Antibody binder against a bacterial RidA family protein: a trial-by-trial review

The binder covers an acidic face of the target: one side of a helix lined with glutamates, the glycine-containing loop beyond it, a short hydrophobic stretch nearby and the C-terminal tail. The target is a RidA family protein from Bacteria, and the binder is an antibody Fv with a heavy chain (HC) and a light chain (LC). All structures and binding outcomes here are computed, not measured; they are plausible, but remain predictions.

Target sequence: MSQAVRIGRQVYLSGQVALDERGEKVGPGDAEAQVRQIFRNIERLLEQAGAGLEDVALLTCYLTDAAHFPAYSAVKKEIFPGEAPAGTTVIVAGLLDPHFLLEVEVVASLD
Starting binder, HC then LC: VH: EVQLVESGGGLVQPGGSLRLSCAASEFTISDFHMSWVRQAPGKGLEWVSVIDTDGNTYYADSVKGRFTISRDSSKNTLYLQMNSLRAEDTAVYYCARGTHRNTMRYWGQGTLVTVSS VL: DIQMTQPPSPLFASVGDRVTITCRASQSIGRNLAWYQQKPGKAPKLLIYKAYFLYSGVPSRFSGSGSETEFTLTISSLQPDDFATYYCQQYGSVPFTFGQGTKVEIK

This is the structural model for those sequences.
């Protein structure tokens, strides 16, 4: 499965979870640590496509519990201190691995 | 790991020519905006040139008509052809990989060009 | 061409100080401003792009602000590793001009 796909001037990222570059799980029970790792992964993938966080158009966040939203919201504000991208946040029944407290899907535009 | 290695610097007389190379590894050079930035000894940074992913080239006014940026995808190498060199062209020349918005995220170590009689 | 003006060098500071470096553009560049750090004998490193996005791996004590013509780089608590020269660069229009640099030196 591709982690990032570029189609024309659009970049689509597979949903990102709290795995580091070595594939190790990060931040057990720690939503803030997981969100920070997720955004590091997002920036790394965008950079490989010639883009950056300034190019993010849409963030879709899948939370395993509403209790994790404050951590996601706070880190997102830190990363996007001006106007944030379009966003959807939903609570899901679970992610495939119960270690992950959230998953974030990204669409970016090179326009 | 992404690496950029400049070469081809040296001593050249005013009016002479020199070709700089920047060998790229771990990425395809034509997928990114590629820039040259120079720094005269003891001075600040000066942007020199960029080639975008479509192959369009842009230059600082101080080098227009004298310098040509190019790339060779088969060698994964960026070039700067410098003609009609002047003393004020003396500098360390860096190549850099940028995003589509030209923020320069990866830099080489630089190569020194000295223009002197 | 857009001229980028930084305060005169050097800027003297001590470890632990809050350091603010300003950068002024001769005309509006929106938020198309980057900050680079350079140490002697080394290539520059990107710190901040789009005026306030912190590049990956850059310590959170660095932050940027501003838009249009007035921009600021702030180091909230100066560390020994932060003694360096800092350049702003506009990238809104060619040529992508740099400021002349501000060297942060030990007081």
């Amino acid at each position: 499965m591709s982690q990032a796909v570029r189609i024309g001037r659009q970049v689509y990222l597979s949903g990102q979870v709290a795995l580091d570059e070595r594939g190790e799980k990060v931040g057990p029970g720690d939503a803030e640590a997981q969100v920070r790792q997720i955004f590091r992964n997002i920036e790394r993938l965008l950079e490989q496509a010639g883009a950056g966080l300034e190019d993010v158009a849409l963030l879709t966040c899948y939370l395993t519990d509403a209790a994790h939203f404050p951590a996601y919201s706070a880190v997102k504000k830190e990363i996007f201190p001006g106007e944030a991208p379009a966003g959807t946040t939903v609570i899901v029944a679970g992610l495939l691995d119960p270690h992950f407290l959230l998953e974030v899907e990204v669409v970016a535009s090179l326009d | 790991e992404v690496q950029l290695v400049e070469s081809g610097g040296g001593l050249v007389q005013p009016g002479g020519s020199l070709r700089l190379s920047c060998a790229a590894s771990e990425f395809t050079i034509s997928d990114f905006h590629m820039s040259w930035v120079r720094q005269a000894p003891g001075k600040g940074l000066e942007w020199v040139s960029v080639i975008d992913t479509d192959g369009n080239t842009y230059y600082a006014d101080s080098v227009k008509g004298r310098f040509t940026i190019s790339r060779d995808s088969s060698k994964n190498t960026l070039y700067l052809q410098m003609n009609s060199l002047r003393a004020e062209d003396t500098a360390v020349y860096y190549c850099a990989r940028g995003t589509h918005r030209n923020t320069m995220r990866y830099w080489g170590q630089g190569t020194l060009v000295t223009v002197s009689s | 061409d857009i001229q980028m003006t930084q305060p005169p060098s050097p800027l003297f500071a001590s470890v632990g100080d809050r350091v603010t470096i300003t950068c002024r553009a001769s005309q509006s560049i929106g938020r198309n401003l980057a900050w680079y750090q350079q140490k002697p004998g080394k290539a520059p490193k990107l710190l901040i792009y789009k005026a306030y996005f912190l590049y990956s791996g850059v310590p959170s004590r660095f932050s940027g602000s501003g838009s249009e013509t007035e921009f600021t780089l702030t180091i909230s608590s100066l560390q020994p590793d932060d003694f360096a020269t800092y350049y702003c660069q506009q990238y809104g229009s060619v040529p992508f001009t740099f400021g002349q640099g501000t060297k942060v030196e030990i007081k």

Residues are numbered sequentially along each chain, not by an antibody scheme. In the starting model, CDR-H3 does most of the heavy chain's work. HC His100 bonds to target Gly50, Asp55 and Leu110, HC Arg101 forms a salt bridge with target Asp55, and HC Arg105 and Tyr106 lie against target Glu47. HC Phe32 in CDR-H1 packs on target Gln48 and Gly50. On the light chain, Tyr49, Lys50, Tyr55 and Ser56 engage target Glu43, Glu47, Leu53 and Glu54, while Tyr52 and Phe53 reach the hydrophobic stretch at target Phe80 and Pro81. Each trial below is compared with the parent, meaning the best design so far.

Trial 1. With LC Tyr52Phe + Tyr55Glu + Tyr91Phe, this binder is predicted to grip the target worse, and the parent stays. In CDR-L2, Tyr55 packs on target Glu43 and Glu47 and hydrogen-bonds to Glu47; Glu55 instead sets a negative charge beside both. That repulsion is a likely contributor, though the edits are not separated. Phe52 keeps the packing on target Pro81, and in CDR-L3 the change at 91 costs only a slight touch on target Glu54.

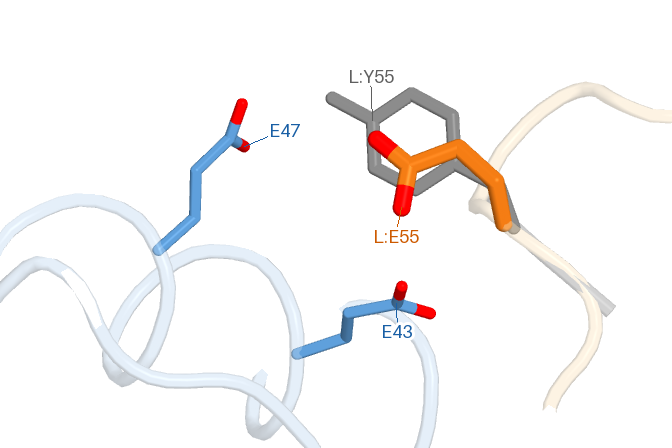
LC Tyr55Glu near target Glu43 and Glu47, with the old side chain in gray, the new one in orange and the target's residues in blue. Throughout, dashed lines are the polar contacts of just the one model drawn; some don't hold up in repeat predictions, and the text doesn't count them.

Trial 2. The modelled interaction between the target and the HC Arg101Ser variant suffers, so the parent is kept. In CDR-H3, Arg101 packs on target Glu54, forms a salt bridge with Asp55 and hydrogen-bonds to the backbone of Asp111. Ser101 retains only a hydrogen bond, to target Glu54. LC Lys50 also loses its salt bridge with Glu54. The likely reason is that serine is too short and uncharged to replace arginine among these acids.

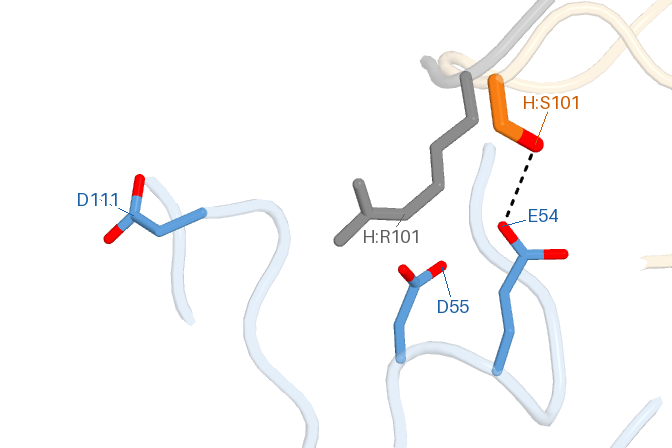
HC Arg101Ser with target Glu54, Asp55 and Asp111.

Trial 3. Judged against the parent, LC Phe53Trp is predicted to confer greatly diminished binding to the target; the parent is unchanged. Phe53, in CDR-L2, packs on target Leu53, Glu54 and Phe80. The model gives no trustworthy placement for the variant, so its contacts cannot explain the drop. Tryptophan's greater bulk is one possible cause.

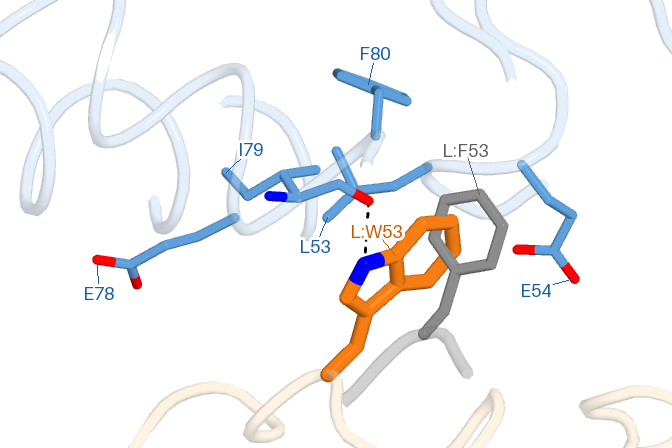
LC Phe53Trp with target Leu53, Glu54, Glu78, Ile79 and Phe80.

Trial 4. With HC Phe32His + HC Arg101Asn + LC Tyr49Ser, this binder is expected to grip the target worse, and the parent carries on. The whole binding pose shifts. His32 loses the packing on target Gln48 and Gly50, while Asn101 only grazes Glu54 and Asp55. At the framework position LC 49, tyrosine's hydrogen bonds to target Glu43 and the Leu53 backbone disappear. LC Lys50 gains a salt bridge with target Asp55, but this does not appear to compensate. The trial cannot say which edit matters most.

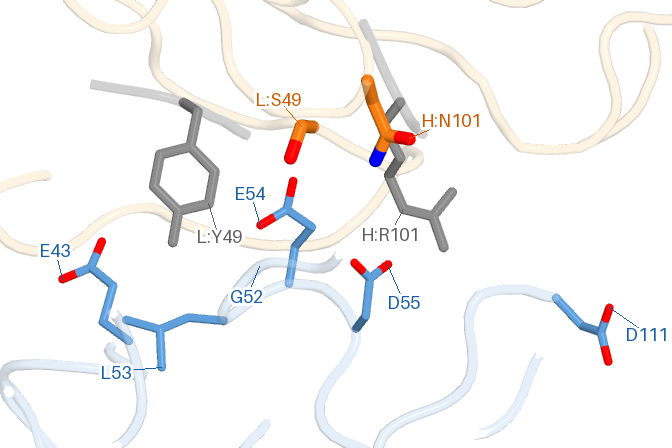
HC Arg101Asn and LC Tyr49Ser with target Glu43, Gly52, Leu53, Glu54, Asp55 and Asp111.

Trial 5. The predicted interaction between the target and the LC Tyr55Arg variant benefits, and this design becomes the parent. Tyr55 gives up its packing on target Glu43 and Glu47 and its hydrogen bond to Glu47; Arg55 makes only light contact with Glu43. Elsewhere, HC Arg105 gains a salt bridge with target Glu43, LC Tyr49 packs on Gly52 and LC Phe53 packs on Ile79. Positive charge probably suits this glutamate-rich patch, even without a firm direct contact in this model.

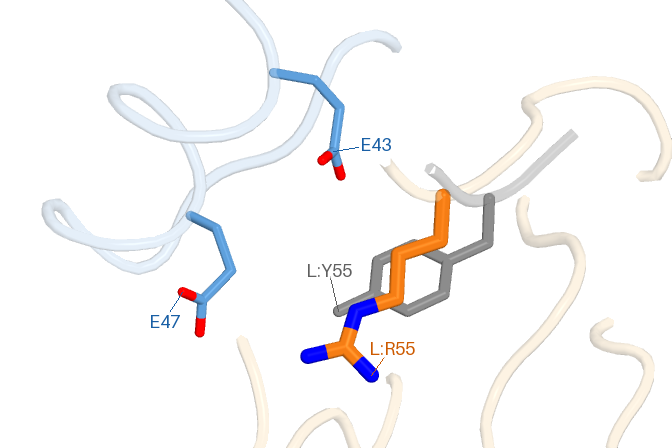
LC Tyr55Arg beside target Glu43 and Glu47.

Trial 6. Judged against the parent, HC Tyr58Asn is predicted to confer no real change in binding to the target, and it is not carried forward. This CDR-H2 residue has no lasting contact with the target as tyrosine or as asparagine. The neutral result fits a position outside the working interface.

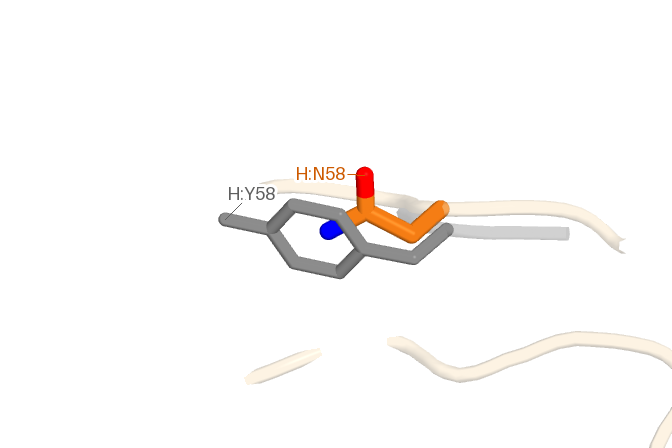
HC Tyr58Asn, with no target residue close enough to be drawn.

Trial 7. With HC Arg105Lys + LC Tyr49Gly + LC Leu54Gly, this binder is predicted to grip the target far worse, and the parent holds. In the parent, HC Arg105 forms a salt bridge with target Glu43 and packs on Glu47. LC Tyr49 holds target Glu43 and the Leu53 backbone by hydrogen bonds and packs on Glu43, Gly52 and Glu54; LC Leu54 touches Glu43 lightly. The variant's modelled pose is too uncertain to read. Losing the tyrosine side chain may contribute, but the three edits cannot be untangled.

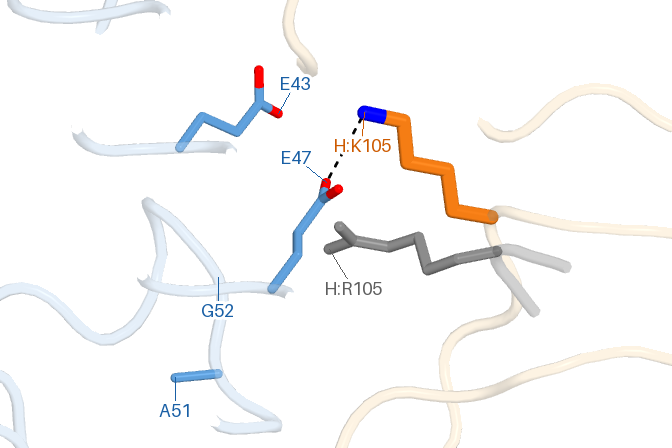
HC Arg105Lys with target Glu43, Glu47, Ala51 and Gly52.

Trial 8. The interaction between the target and the LC Gly92Asn variant is predicted to be essentially unaffected, so the parent stays in place. Position 92, in CDR-L3, has no persistent target contact before or after the edit. Adding a polar side chain there apparently neither helps nor harms.

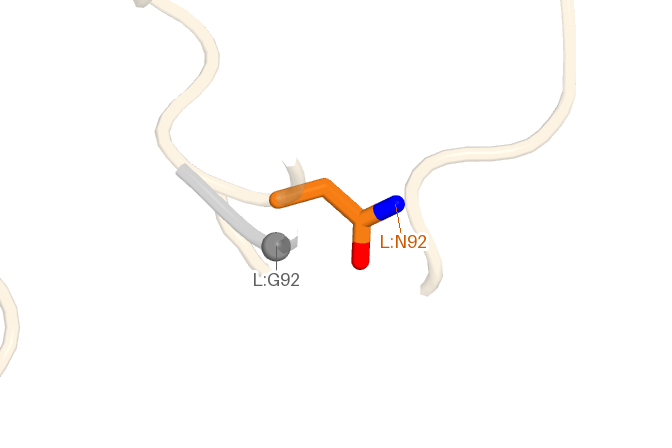
LC Gly92Asn, with no target residue close enough to be drawn.

Trial 9. Judged against the parent, HC Thr99Val + Arg101Pro + Tyr106Phe is predicted to confer diminished binding to the target, and the edits are dropped. All three lie in CDR-H3. Val99 packs on target Gly50 and adds Ala51, and Phe106 keeps the packing on Glu47. Pro101, however, loses arginine's packing on target Glu54 and its salt bridge with Asp55. HC His100 also loses its backbone pairing with target Gly50 and its contacts with Leu110. Loss of arginine's charge is a probable factor, not an isolated one.

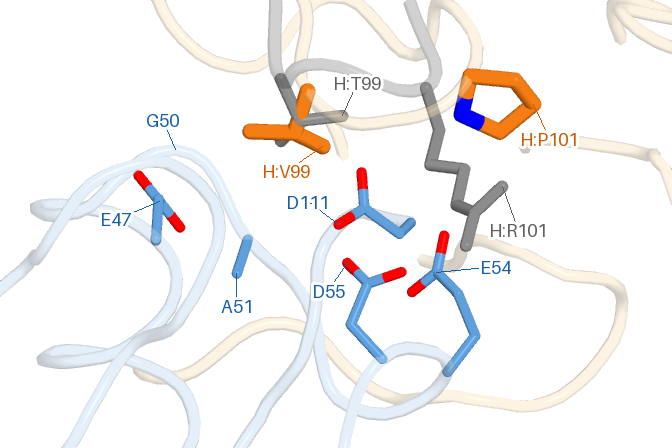
HC Thr99Val and Arg101Pro with target Glu47, Gly50, Ala51, Glu54, Asp55 and Asp111.

Trial 10. With HC Gly98Leu, this binder is predicted to grip the target about the same, and the parent is retained. Neither glycine nor leucine at this CDR-H3 position makes a steady contact. Nearby, HC Arg101 gains a hydrogen bond to the backbone of target Asp111, while LC Lys50 loses its salt bridge with Glu54. These changes may roughly offset each other.

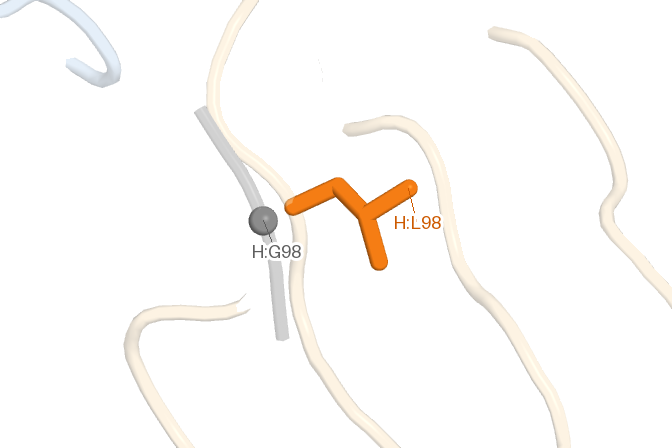
HC Gly98Leu, with no target residue close enough to be drawn.

Trial 11. The predicted interaction between the target and the HC Phe32Leu + HC Arg105Lys + LC Phe53Tyr variant suffers badly, leaving the parent as it was. In the parent, HC Phe32 packs on target Gln48 and Gly50, HC Arg105 engages Glu43 and Glu47, and LC Phe53 packs on Leu53, Glu54, Ile79 and Phe80. No dependable arrangement emerges for the variant, so neither the loss nor any single edit's share of it can be explained from contacts.

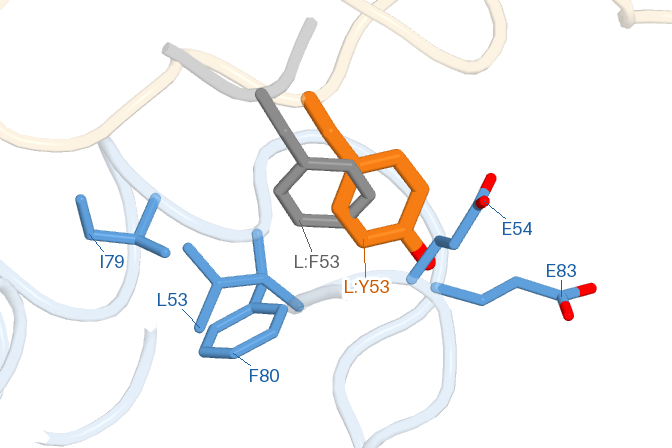
LC Phe53Tyr with target Leu53, Glu54, Ile79, Phe80 and Glu83.

Trial 12. Judged against the parent, HC Phe32Leu + LC Ser56Arg + LC Tyr91Pro is predicted to confer no clear change in binding to the target, and the parent remains. Leu32 makes only light contacts around target Gly50. In CDR-L2, Arg56 packs on target Arg40, Glu43 and Arg44 and adds a salt bridge with Glu47, while its backbone still bonds to Glu43. Pro91 loses a slight touch on target Glu54. Against the new charge pairing, HC His100 loses its hydrogen bond to and packing on Asp55, and LC Lys50 its salt bridge with Glu54. Gains and losses may cancel.

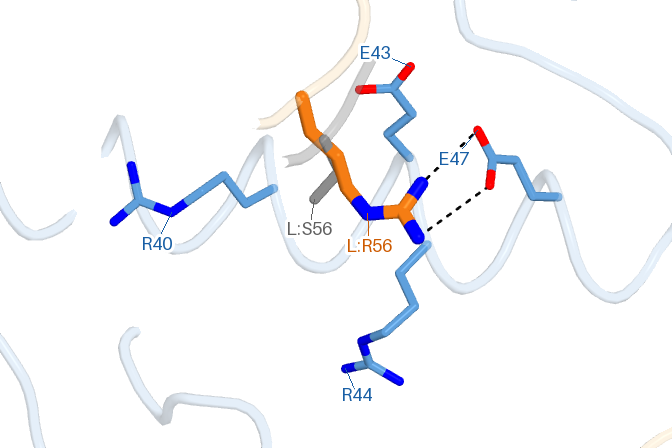
LC Ser56Arg with target Arg40, Glu43, Arg44 and Glu47.

Trial 13. With LC Phe53Ile, this binder is predicted to grip the target about the same, so the parent does not change. Ile53 still packs on target Leu53 and Glu54 but no longer reaches Ile79 or Phe80, and HC Tyr106 loses its packing on Glu47. A smaller hydrophobic side chain seems sufficient here, perhaps because it preserves the contact with target Leu53.

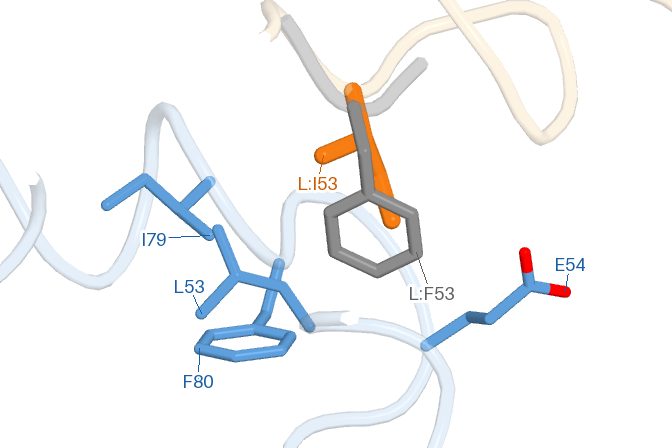
LC Phe53Ile with target Leu53, Glu54, Ile79 and Phe80.

Trial 14. The interaction between the target and the HC Arg105Trp + LC Tyr52Ile + LC Arg55Lys variant is predicted to be broadly unaffected, and the parent stands. Trp105 loses the salt bridge with target Glu43 but packs on both Glu43 and Glu47. Ile52 keeps its place against Pro81, and Lys55, like Arg55, only skims Glu43. LC Lys50 loses its salt bridge with target Glu54. Retained packing, together with the positive charge kept at 55, may explain the tolerance.

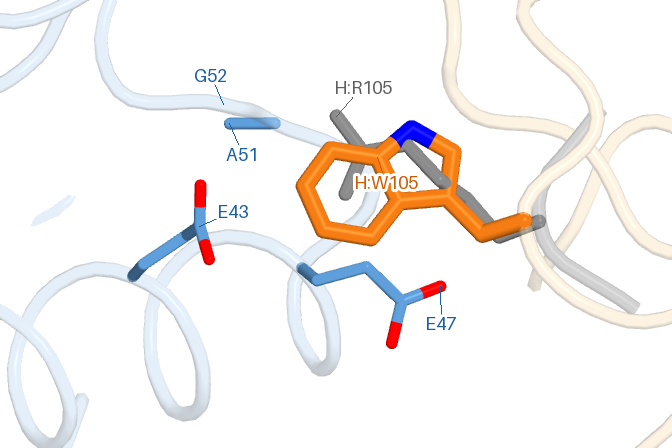
HC Arg105Trp with target Glu43, Glu47, Ala51 and Gly52.

Trial 15. Judged against the parent, HC Thr28Ile + Gly98Leu + Thr99Ser is predicted to confer improved binding to the target, and the combination becomes the parent. Position 28, in CDR-H1, and position 98 have no steady target contact before or after, and Ser99 touches Gly50 more lightly than threonine did. HC Arg97 gains a hydrogen bond to the backbone of target Glu47, while LC Lys50 loses its salt bridge with Glu54. Gly98Leu alone was neutral in trial 10, so the gain belongs to the other edits or to the combination. The contacts do not settle which.

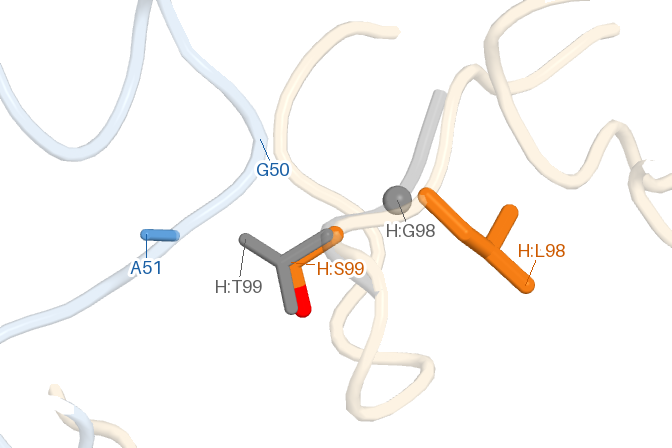
HC Thr99Ser and Gly98Leu with target Gly50 and Ala51.

Trial 16. With HC His100Trp + LC Tyr49Leu + LC Arg55Thr, this binder is predicted to grip the target far worse, and the parent survives. Trp100 keeps the backbone pairing with target Gly50 and packs on Arg6, Gly50 and Leu110, but loses histidine's side-chain hydrogen bonds to the Gly50 and Leu110 backbones. Leu49 cannot replace tyrosine's hydrogen bonds to Glu43 and the Leu53 backbone. Thr55 loses the salt bridge that Arg55 makes with target Glu47 in this parent. Lost polar and charged contacts probably contribute together.

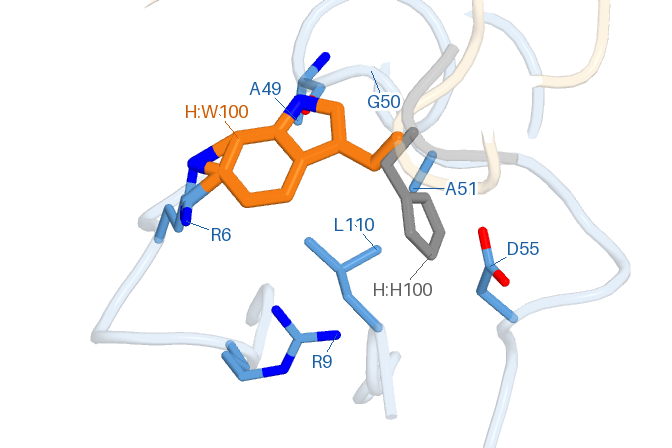
HC His100Trp with target Arg6, Arg9, Ala49, Gly50, Ala51, Asp55 and Leu110.

Trial 17. The predicted interaction between the target and the LC Phe53Asp + Leu54Ile + Tyr91Ser variant suffers severely, and the parent is kept. Phe53 packs on target Leu53, Glu54, Ile79 and Phe80, whereas Leu54 and Tyr91 make only slight contacts. The variant's placement is unreliable, so its new contacts cannot be described. A negative charge at 53 is a plausible liability beside hydrophobic residues and Glu54, but the other edits may matter too.

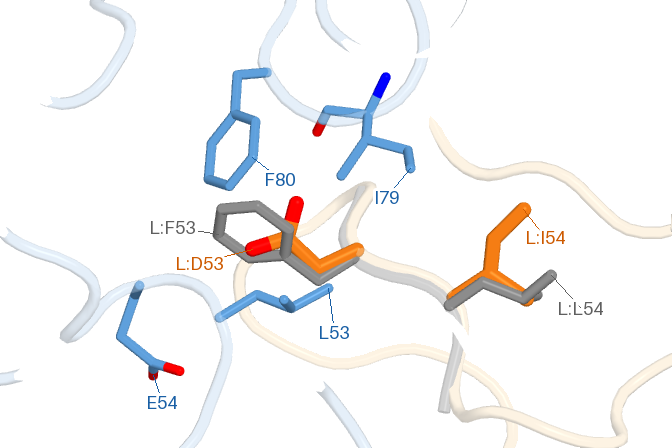
LC Phe53Asp and Leu54Ile, laid onto the earlier design's pose, with target Leu53, Glu54, Ile79 and Phe80.

Trial 18. Judged against the parent, LC Lys50Arg + Leu54Val + Arg55Ala is predicted to confer greatly diminished binding to the target, and the edits are rejected. Arg50 keeps the packing on target Glu54 and gains a salt bridge with it, and Val54 makes the same light contacts as leucine. Ala55 removes the salt bridge with Glu47, while LC Ser56 loses its hydrogen bond to the Arg40 backbone and its packing on Glu43. Loss of charge at 55 is the likeliest visible contributor, though not an isolated one.

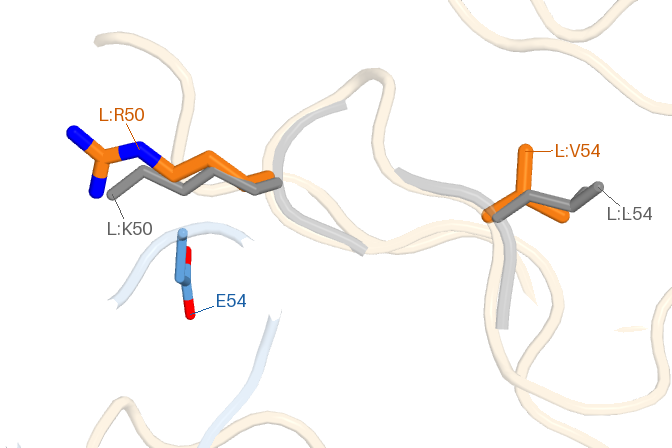
LC Lys50Arg and Leu54Val with target Glu54.

The best design overall is the one from trial 15. It carries LC Tyr55Arg + HC Thr28Ile + HC Gly98Leu + HC Thr99Ser and is predicted to bind far better than the starting binder, with moderate confidence in its modelled interface.

Final binder, HC then LC: VH: EVQLVESGGGLVQPGGSLRLSCAASEFIISDFHMSWVRQAPGKGLEWVSVIDTDGNTYYADSVKGRFTISRDSSKNTLYLQMNSLRAEDTAVYYCARLSHRNTMRYWGQGTLVTVSS VL: DIQMTQPPSPLFASVGDRVTITCRASQSIGRNLAWYQQKPGKAPKLLIYKAYFLRSGVPSRFSGSGSETEFTLTISSLQPDDFATYYCQQYGSVPFTFGQGTKVEIK

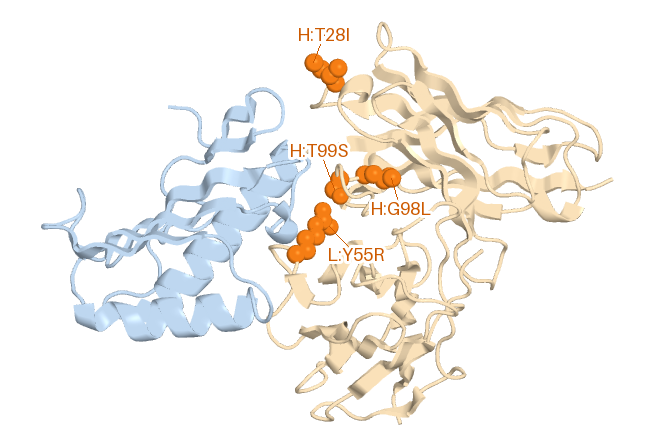
The whole final complex, with the target in pale blue, the binder in pale orange and the side chains that differ from the start as orange spheres.

What this target wants, as far as the predictions show, is positive charge facing its acids and a compact hydrophobic contact beside them. The clearest charged position is HC 101: arginine is favored near target Glu54 and Asp55, serine alone is predicted to be worse, and asparagine and proline appear only in weaker combinations. At LC 55, arginine is favored near target Glu43 and Glu47. Lysine sits in a neutral combination, while glutamate, threonine and alanine all occur in losing ones, so avoid negative charge there and be wary of giving up the positive one.

LC 53 needs a hydrophobic side chain of moderate size against target Leu53. Phenylalanine and isoleucine are predicted to be about equal, and tryptophan alone is strongly disfavored. Tyrosine and aspartate fall in badly losing combinations, which is reason for caution rather than proof. LC Tyr49 is worth keeping for its hydrogen bonds to target Glu43 and the Leu53 backbone; serine, glycine and leucine all accompany losses, though never alone. HC His100 deserves similar care around target Gly50 and Leu110, on the evidence of one combined trial.

Other positions leave more room. At HC 105, tryptophan is tolerated in one combination, while lysine appears in two severe losses, so positive charge alone does not guarantee a good fit. LC 52 can probably be varied if it still packs on target Pro81. HC Tyr58Asn, HC Gly98Leu and LC Gly92Asn are each predicted to be neutral alone, so these positions offer freedom but little direct leverage. The benefit of HC Thr28Ile and Thr99Ser still needs separating, and testing each alone would show where it comes from.